Designing a nanobody against Roseimicrobium thioredoxin

The surface this nanobody covers on Roseimicrobium thioredoxin is a patch of loops and short helical stretches, where exposed hydrophobic side chains lie among charged ones. All structures and binding outcomes here come from computation, and none is measured.

Target sequence: MITITDANFEAEVSDSSLPVIVDVWGDHCGSCRAMEPVLKQIATEREGQLKLCKLNLYDAPATGLRFNIRALPTFLFFKEGELVGRHSGTISKDGLLRVGGLL

Starting nanobody: QVQLVESGGGLVQAGGSLRLSCAASGFTFGTYIMRWYRQAPGKEREWVAAIVSRNGNTYYADSVKGRFTISRDNAKNTVYLQMNSLKPEDTAVYYCNVFRLGRDDILEEYWGQGTQVTVSA

Co-folded model of the target and the binder:
Amino acid sequence: MITITDANFEAEVSDSSLPVIVDVWGDHCGSCRAMEPVLKQIATEREGQLKLCKLNLYDAPATGLRFNIRALPTFLFFKEGELVGRHSGTISKDGLLRVGGLL
Amino acid sequence: QVQLVESGGGLVQAGGSLRLSCAASGFTFGTYIMRWYRQAPGKEREWVAAIVSRNGNTYYADSVKGRFTISRDNAKNTVYLQMNSLKPEDTAVYYCNVFRLGRDDILEEYWGQGTQVTVSA
């Protein structure tokens, strides 16, 4: 999984040729920790088919403002640089992929 | 309860400087972001600058980079906005904001009442 900040967001997300899932998380977030196994499973199963990125909200305040992040975790889905879906809170693996149109 | 009180606004000529203060009280230890926003007459409120509690890193909107500096004094629980090379388009009500993780992993936001900055040509 790729770590992104305000500095590399365009290169890693906007310019990606693969679909991108951005996990917006933060310090002391229990729901964020609960989603780690789900994200690891997706990363293994979809290697080369999609890009998983992690963005700590406290290291990316400009990006957090840009996407109006109101809860953690928040998952943002990008295809060809365009935001095509989002979900806040915990969710099943298949549910997360369905929000992104990746099933 | 969280309280934010801004001060330091006023009337200044273009090219001048002002320093805004935001005194914060009523919140506990943890990770948070202190931010400055501004709202000009007839316009949407826009973000100006941020400082992150955990590492002191600072961030700026493009329109103010190189002219404005956000800083904090942890002993006084106060955040500052030093505004140099002021332009008439910087005229706005300036608001202090705190952004932090609250209960149930819902992010919480708190606002001050604002301080007027007027930059004359």

Numbering runs sequentially along each chain, not by an antibody scheme. Each round makes one or more swaps in the binder and compares the result with the working design, the best so far.

Problem: Categorise R100→Y in CDR3: is it predicted to enhance affinity, reduce it or leave it unchanged?

Solution: Predicted affinity is about unchanged, and R100 stays. Arginine and tyrosine both only graze target Y58, so this position seems to offer little direct contact.

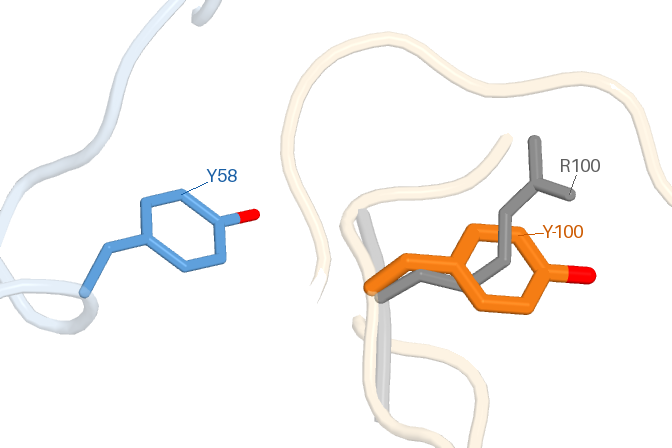
R100→Y beside target Y58, with the old side chain gray, the new one orange and target residues blue. Here and below, any dashes link polar atoms that lie close in one sampled model; the text goes by what most predictions agree on, which may be fewer bonds.

Problem: Would the Y59→R variant, in CDR2, be preferred for engaging the target?

Solution: No; neither is predicted to bind better, so Y59 stays. Arginine keeps tyrosine's contact with target P61 and adds a salt bridge to target D6. Binder V52 also reaches P61, and binder N55 hydrogen-bonds to target D59. These additions bring no evident gain.

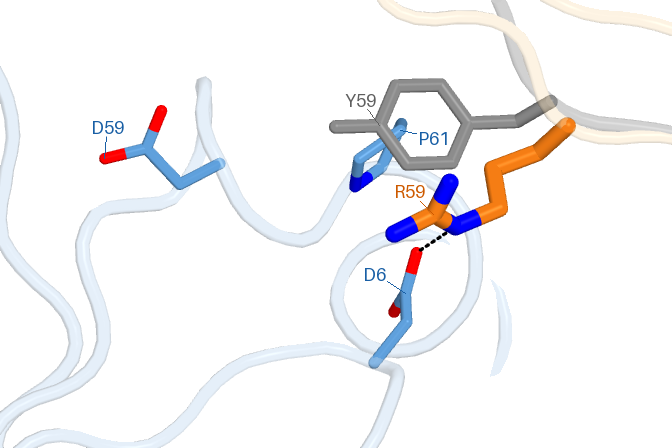
Y59→R with target D6, D59 and P61.

Problem: Do R35→P in CDR1 and Y59→L together affect binding?

Solution: They don't appear to in the model, and neither is kept. Proline largely gives up arginine's contact with target L65, while leucine lies against target P61 and A62. Binder T31 and I33 lose target Y58 as binder Y32 picks it up, so losses and gains may cancel.

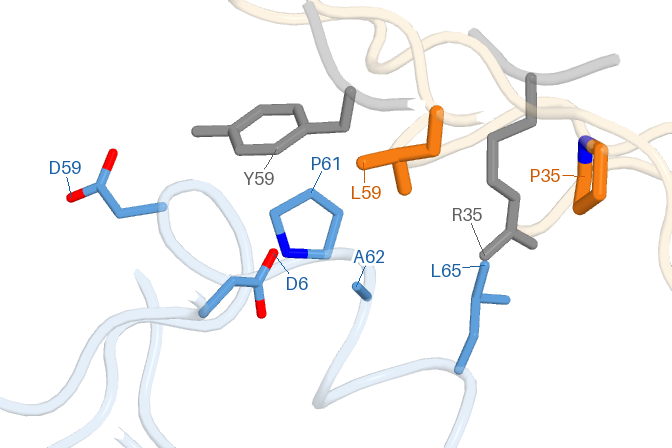
R35→P and Y59→L with target P61, A62 and L65.

Problem: Categorise E108→V in CDR3 by its predicted effect on affinity.

Solution: It is strongly affinity-enhancing in the prediction and enters the working design. Neither side chain makes lasting contact with the target, and binder E109 loses its salt bridge to target R70, so contacts do not explain the gain. Valine favors extended backbones and may help hold the loop's shape.

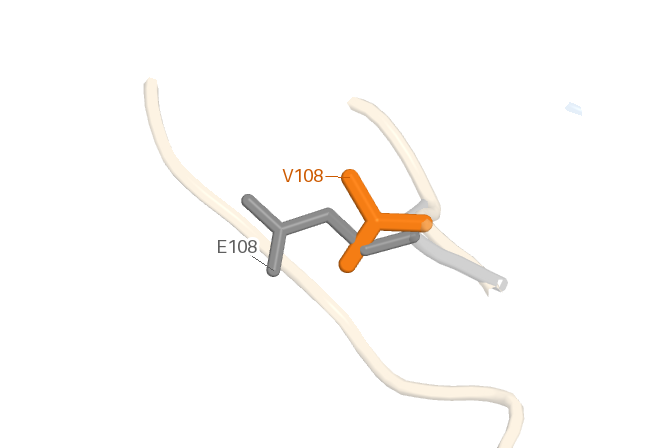
E108→V, with no target residue close enough to draw.

Problem: Would Y59→A be preferred over the working design?

Solution: No; predicted binding is about equal, and Y59 stays. Tyrosine rests against target P61, whereas alanine only skims D6, P61 and A62. With arginine also tolerated, the ring's contact looks dispensable.

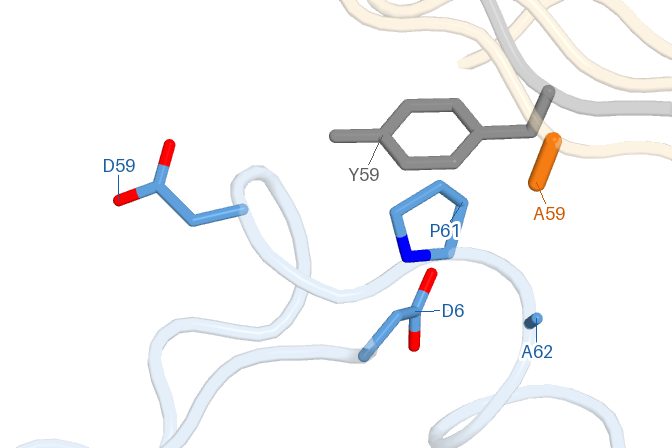
Y59→A with target D6, P61 and A62.

Problem: Does D105→Y in CDR3 affect binding?

Solution: It seems to: predicted binding weakens, and D105 stays. Aspartate hydrogen-bonds to the side chain and backbone of target S31. Tyrosine trades those bonds for packing and a bond to the target G30 backbone, while keeping its backbone pairing with target L72. A small carboxylate probably suits this spot because backbone NH groups at the start of a helix need acceptors.

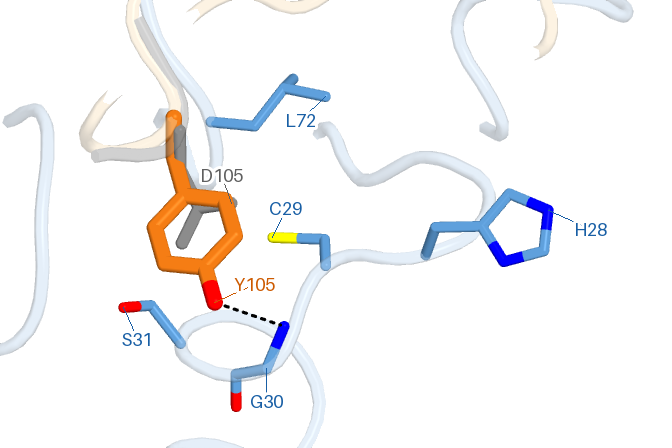
D105→Y with target C29, G30, S31 and L72.

Problem: Is R54→H in CDR2 expected to enhance affinity, reduce it or be neutral?

Solution: It sharply reduces predicted affinity, so R54 stays. Arginine forms salt bridges with target D27 and D59, while histidine merely brushes target Y58. Shorter and mostly uncharged, histidine likely cannot serve this acidic pair.

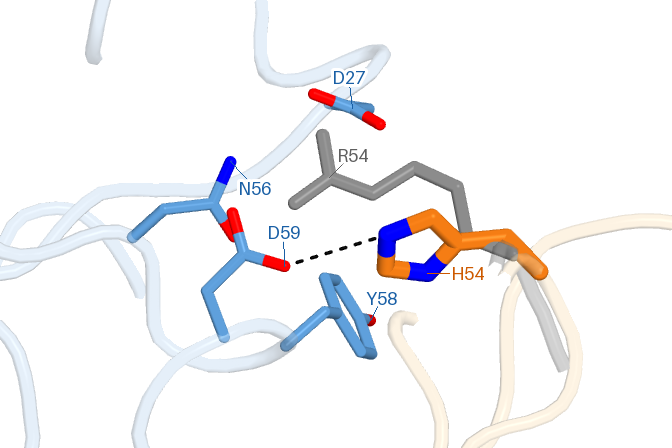
R54→H with target D27, Y58 and D59.

Problem: Would the I106→E variant, in CDR3, be preferred for engaging the target?

Solution: No, the working design is predicted to bind better and keeps I106. Isoleucine lightly touches target R70 and A71. Glutamate stays near R70 but forms no salt bridge. Such faint contacts explain little, and the cost may lie within the loop.

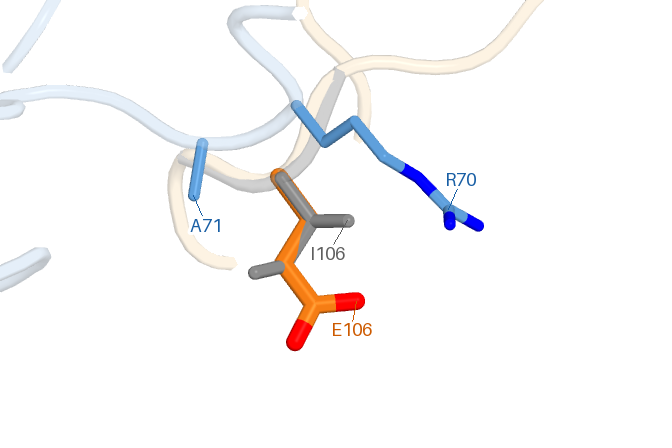
I106→E with target R70 and A71.

Problem: Do V52→I in CDR2 and V108→E together affect binding?

Solution: They seem to: modelled binding weakens greatly, and both are dropped. Isoleucine keeps valine's contact with target Y58 and adds P61, while position 108 remains clear of the target. Undoing the earlier E108→V gain is the likely cause, though this round alone cannot separate the swaps.

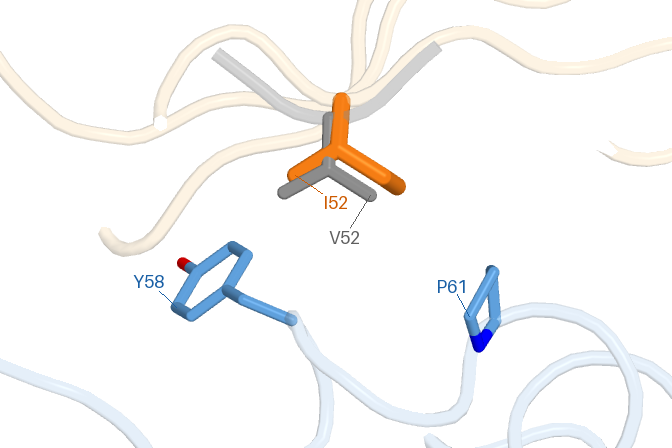
V52→I with target Y58 and P61.

Problem: Categorise the CDR3 pair L101→R and D105→N by predicted effect.

Solution: The pair is strongly affinity-reducing in the model and is discarded. Leucine nestles against target C29 and L72, with a backbone hydrogen bond to target Y58; arginine gives these up and only grazes D27, H28 and Y58. Asparagine keeps a bond to target S31 and the L72 pairing, but loses the S31 backbone bond and C29 contact. Either swap could contribute.

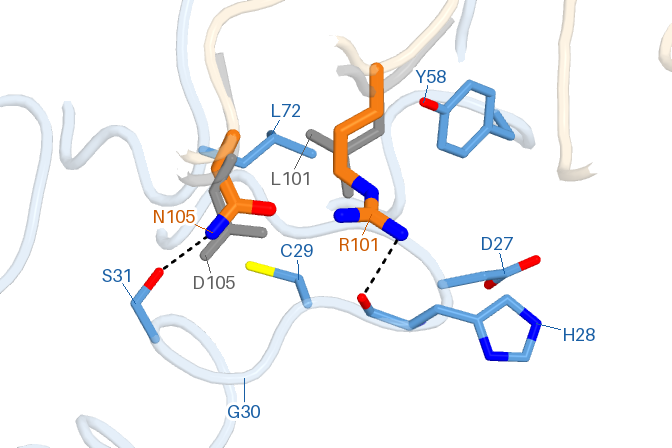
L101→R and D105→N with target C29, S31, Y58 and L72.

Problem: Would V52→I alone be preferred over the working design?

Solution: No; neither is predicted to bind better, so V52 stays. Both side chains lean on target Y58. Binder T31 gains contact with target D27, and the bridge from binder E109 to target R70 returns, without evident benefit. This points to V108→E as the cause of the earlier paired loss.

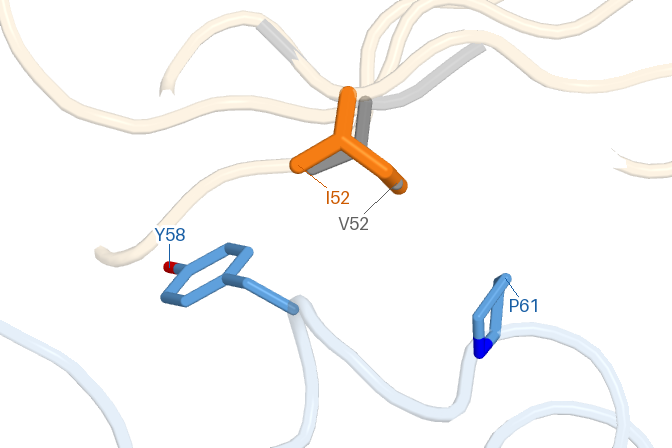
V52→I with target Y58 and P61.

Problem: Do N55→D in CDR2 and R100→T together affect binding?

Solution: They seem to: predicted binding improves, and both join the working design. The contacts do not show why. Where asparagine just touched target D59, aspartate sets a like charge near it. Threonine grazes target Y58 as arginine did, and binder F99 loses target L57. Neither swap can be credited alone.

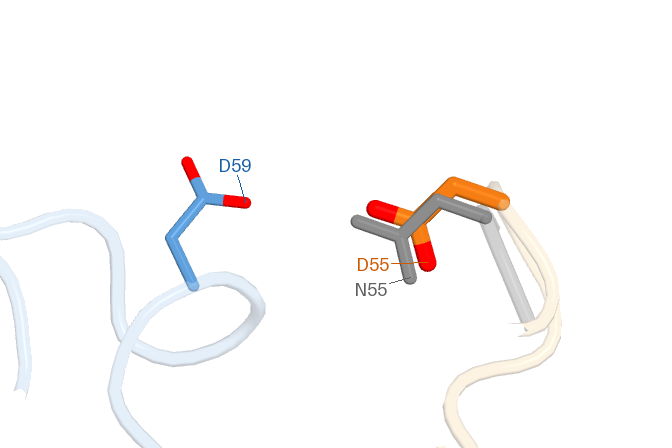
N55→D beside target D59.

Problem: Categorise E109→D in CDR3 by its predicted effect on affinity.

Solution: It is predicted to be affinity-enhancing and is carried forward. Glutamate bridges to target R70 in the current model, whereas the shorter aspartate hardly reaches it. That bridge appears unnecessary, perhaps because water competes for exposed charges, but the gain itself is unexplained.

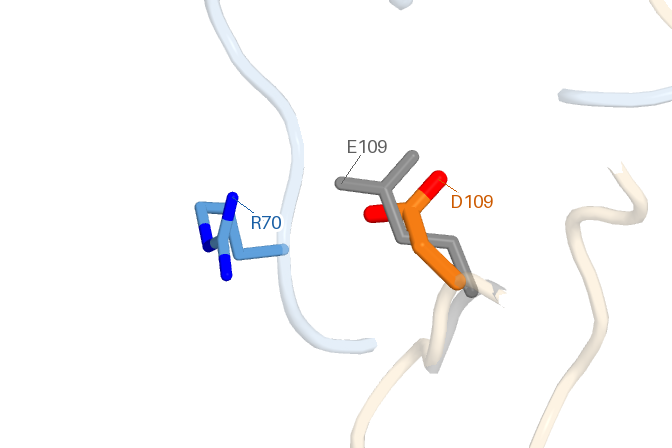
E109→D beside target R70.

Problem: Would the L107→Y variant, in CDR3, be preferred for engaging the target?

Solution: No, the working design is predicted to bind far better and keeps L107. Leucine sits among target L57, I69, R70, A71 and L72, pairing its backbone with R70. Tyrosine loses that pairing and lies instead against G26, C29, Y58 and L72, bonding to the D27 backbone. The ring is probably too large for leucine's niche.

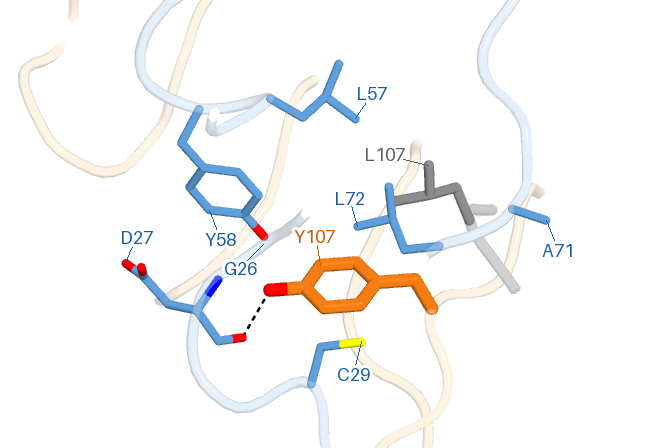
L107→Y with target G26, D27, C29, L57, Y58 and L72.

Problem: Does I106→E affect binding in the present working design?

Solution: It seems to: computed binding weakens again, and I106 stays. Both residues make only glancing contact with target R70 and A71, so the interface offers no explanation. As at position 108, the loop may prefer a branched hydrophobic residue to glutamate.

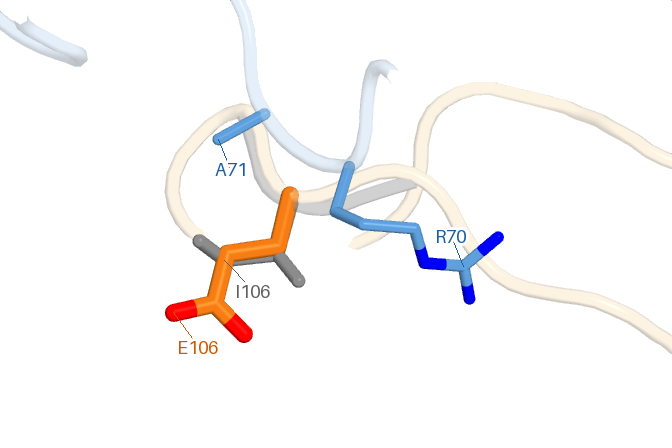
I106→E with target R70 and A71.

Problem: Is L101→Y expected to enhance affinity, reduce it or be neutral?

Solution: It greatly reduces predicted affinity, so L101 stays. Leucine fits against target C29 and L72. Tyrosine keeps L72, meets Y58 and bonds to the D27 backbone, but leaves C29. Since arginine also lost C29, this site seems to suit a compact aliphatic side chain.

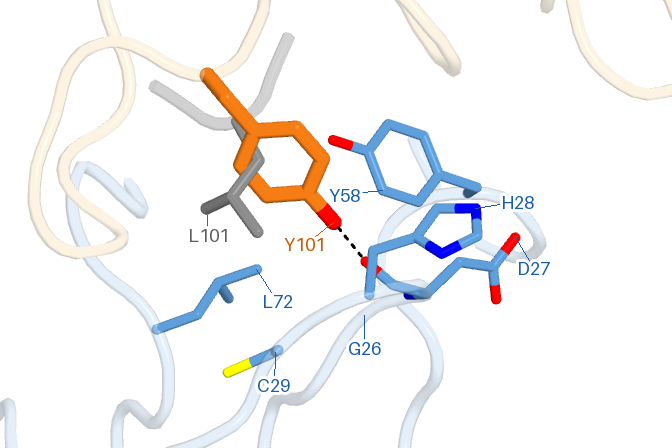
L101→Y with target D27, C29, Y58 and L72.

Problem: Would the I33→M variant, in CDR1, be preferred for engaging the target?

Solution: Yes, it is predicted to bind better and becomes the working design. Both residues contact target Y58 and P61, but flexible methionine may let its neighbors settle closer. Binder T31 gains hydrogen bonds to target H28 and Y58, and framework W47 reaches P61.

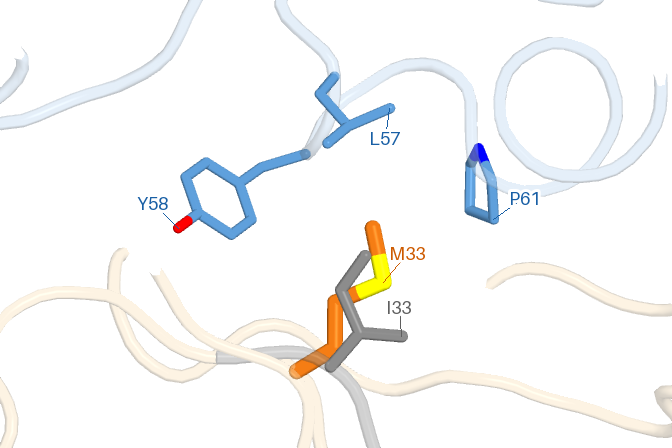
I33→M with target L57, Y58 and P61.

Problem: Do T31→V and Y32→D in CDR1 together affect binding?

Solution: They seem to: predicted binding falls steeply, and neither is kept. Valine lacks threonine's hydroxyl and loses the hydrogen bonds to target D27 and H28, though the backbone bond to Y58 survives. Aspartate gives up tyrosine's slight contact with Y58, and binder W47 and A50 lose target P61. The missing hydroxyl is a plausible cause, but Y32 may also support the loop.

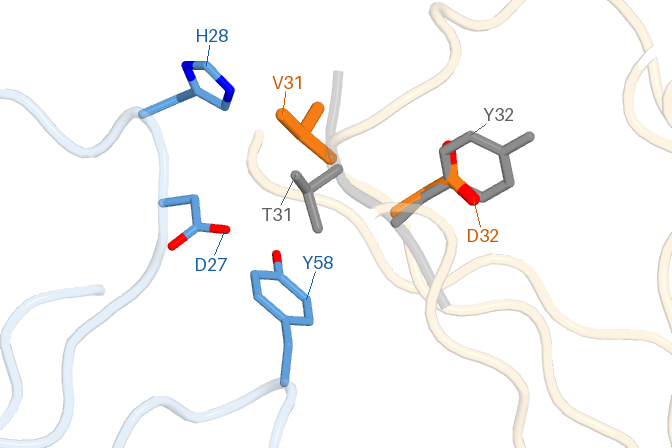
T31→V and Y32→D with target D27, H28 and Y58.

The best design overall carries I33→M, N55→D, R100→T, E108→V and E109→D. It is predicted to bind far better than the start, with a confidently modelled interface.

Final nanobody: QVQLVESGGGLVQAGGSLRLSCAASGFTFGTYMMRWYRQAPGKEREWVAAIVSRDGNTYYADSVKGRFTISRDNAKNTVYLQMNSLKPEDTAVYYCNVFTLGRDDILVDYWGQGTQVTVSA

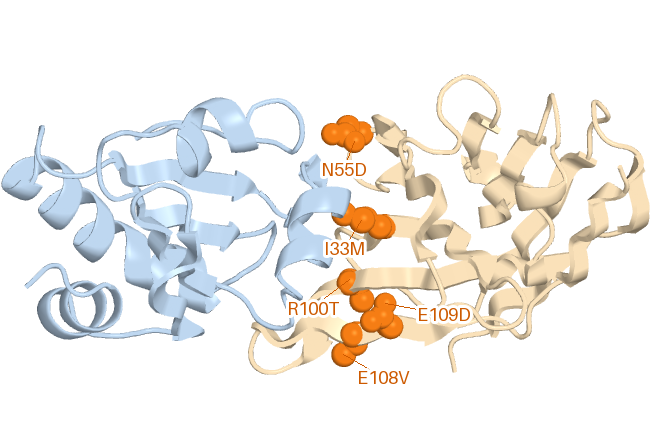
The final complex, with the target pale blue, the binder pale orange and side chains that differ from the start as orange spheres.

Against this target, the predictions favor a CDR3 with leucine at 107, set between target L57 and the I69–L72 loop, and leucine at 101 against target C29 and L72. They favor aspartate at 105 to accept hydrogen bonds from target S31, and arginine at 54 to span target D27 and D59. Around target Y58 and P61, they favor methionine at 33 and accept valine or isoleucine at 52. Threonine at 31 bonds to target D27 and H28 and looks worth keeping along with Y32.

Binder position 59 is tolerant, and salt bridges to target D6 or R70 bring no predicted advantage. The predictions argue against tyrosine at 101, 105 or 107 and histidine at 54. They also disfavor glutamate at 106 or 108, where isoleucine and valine, respectively, fare better despite making little or no contact with the target.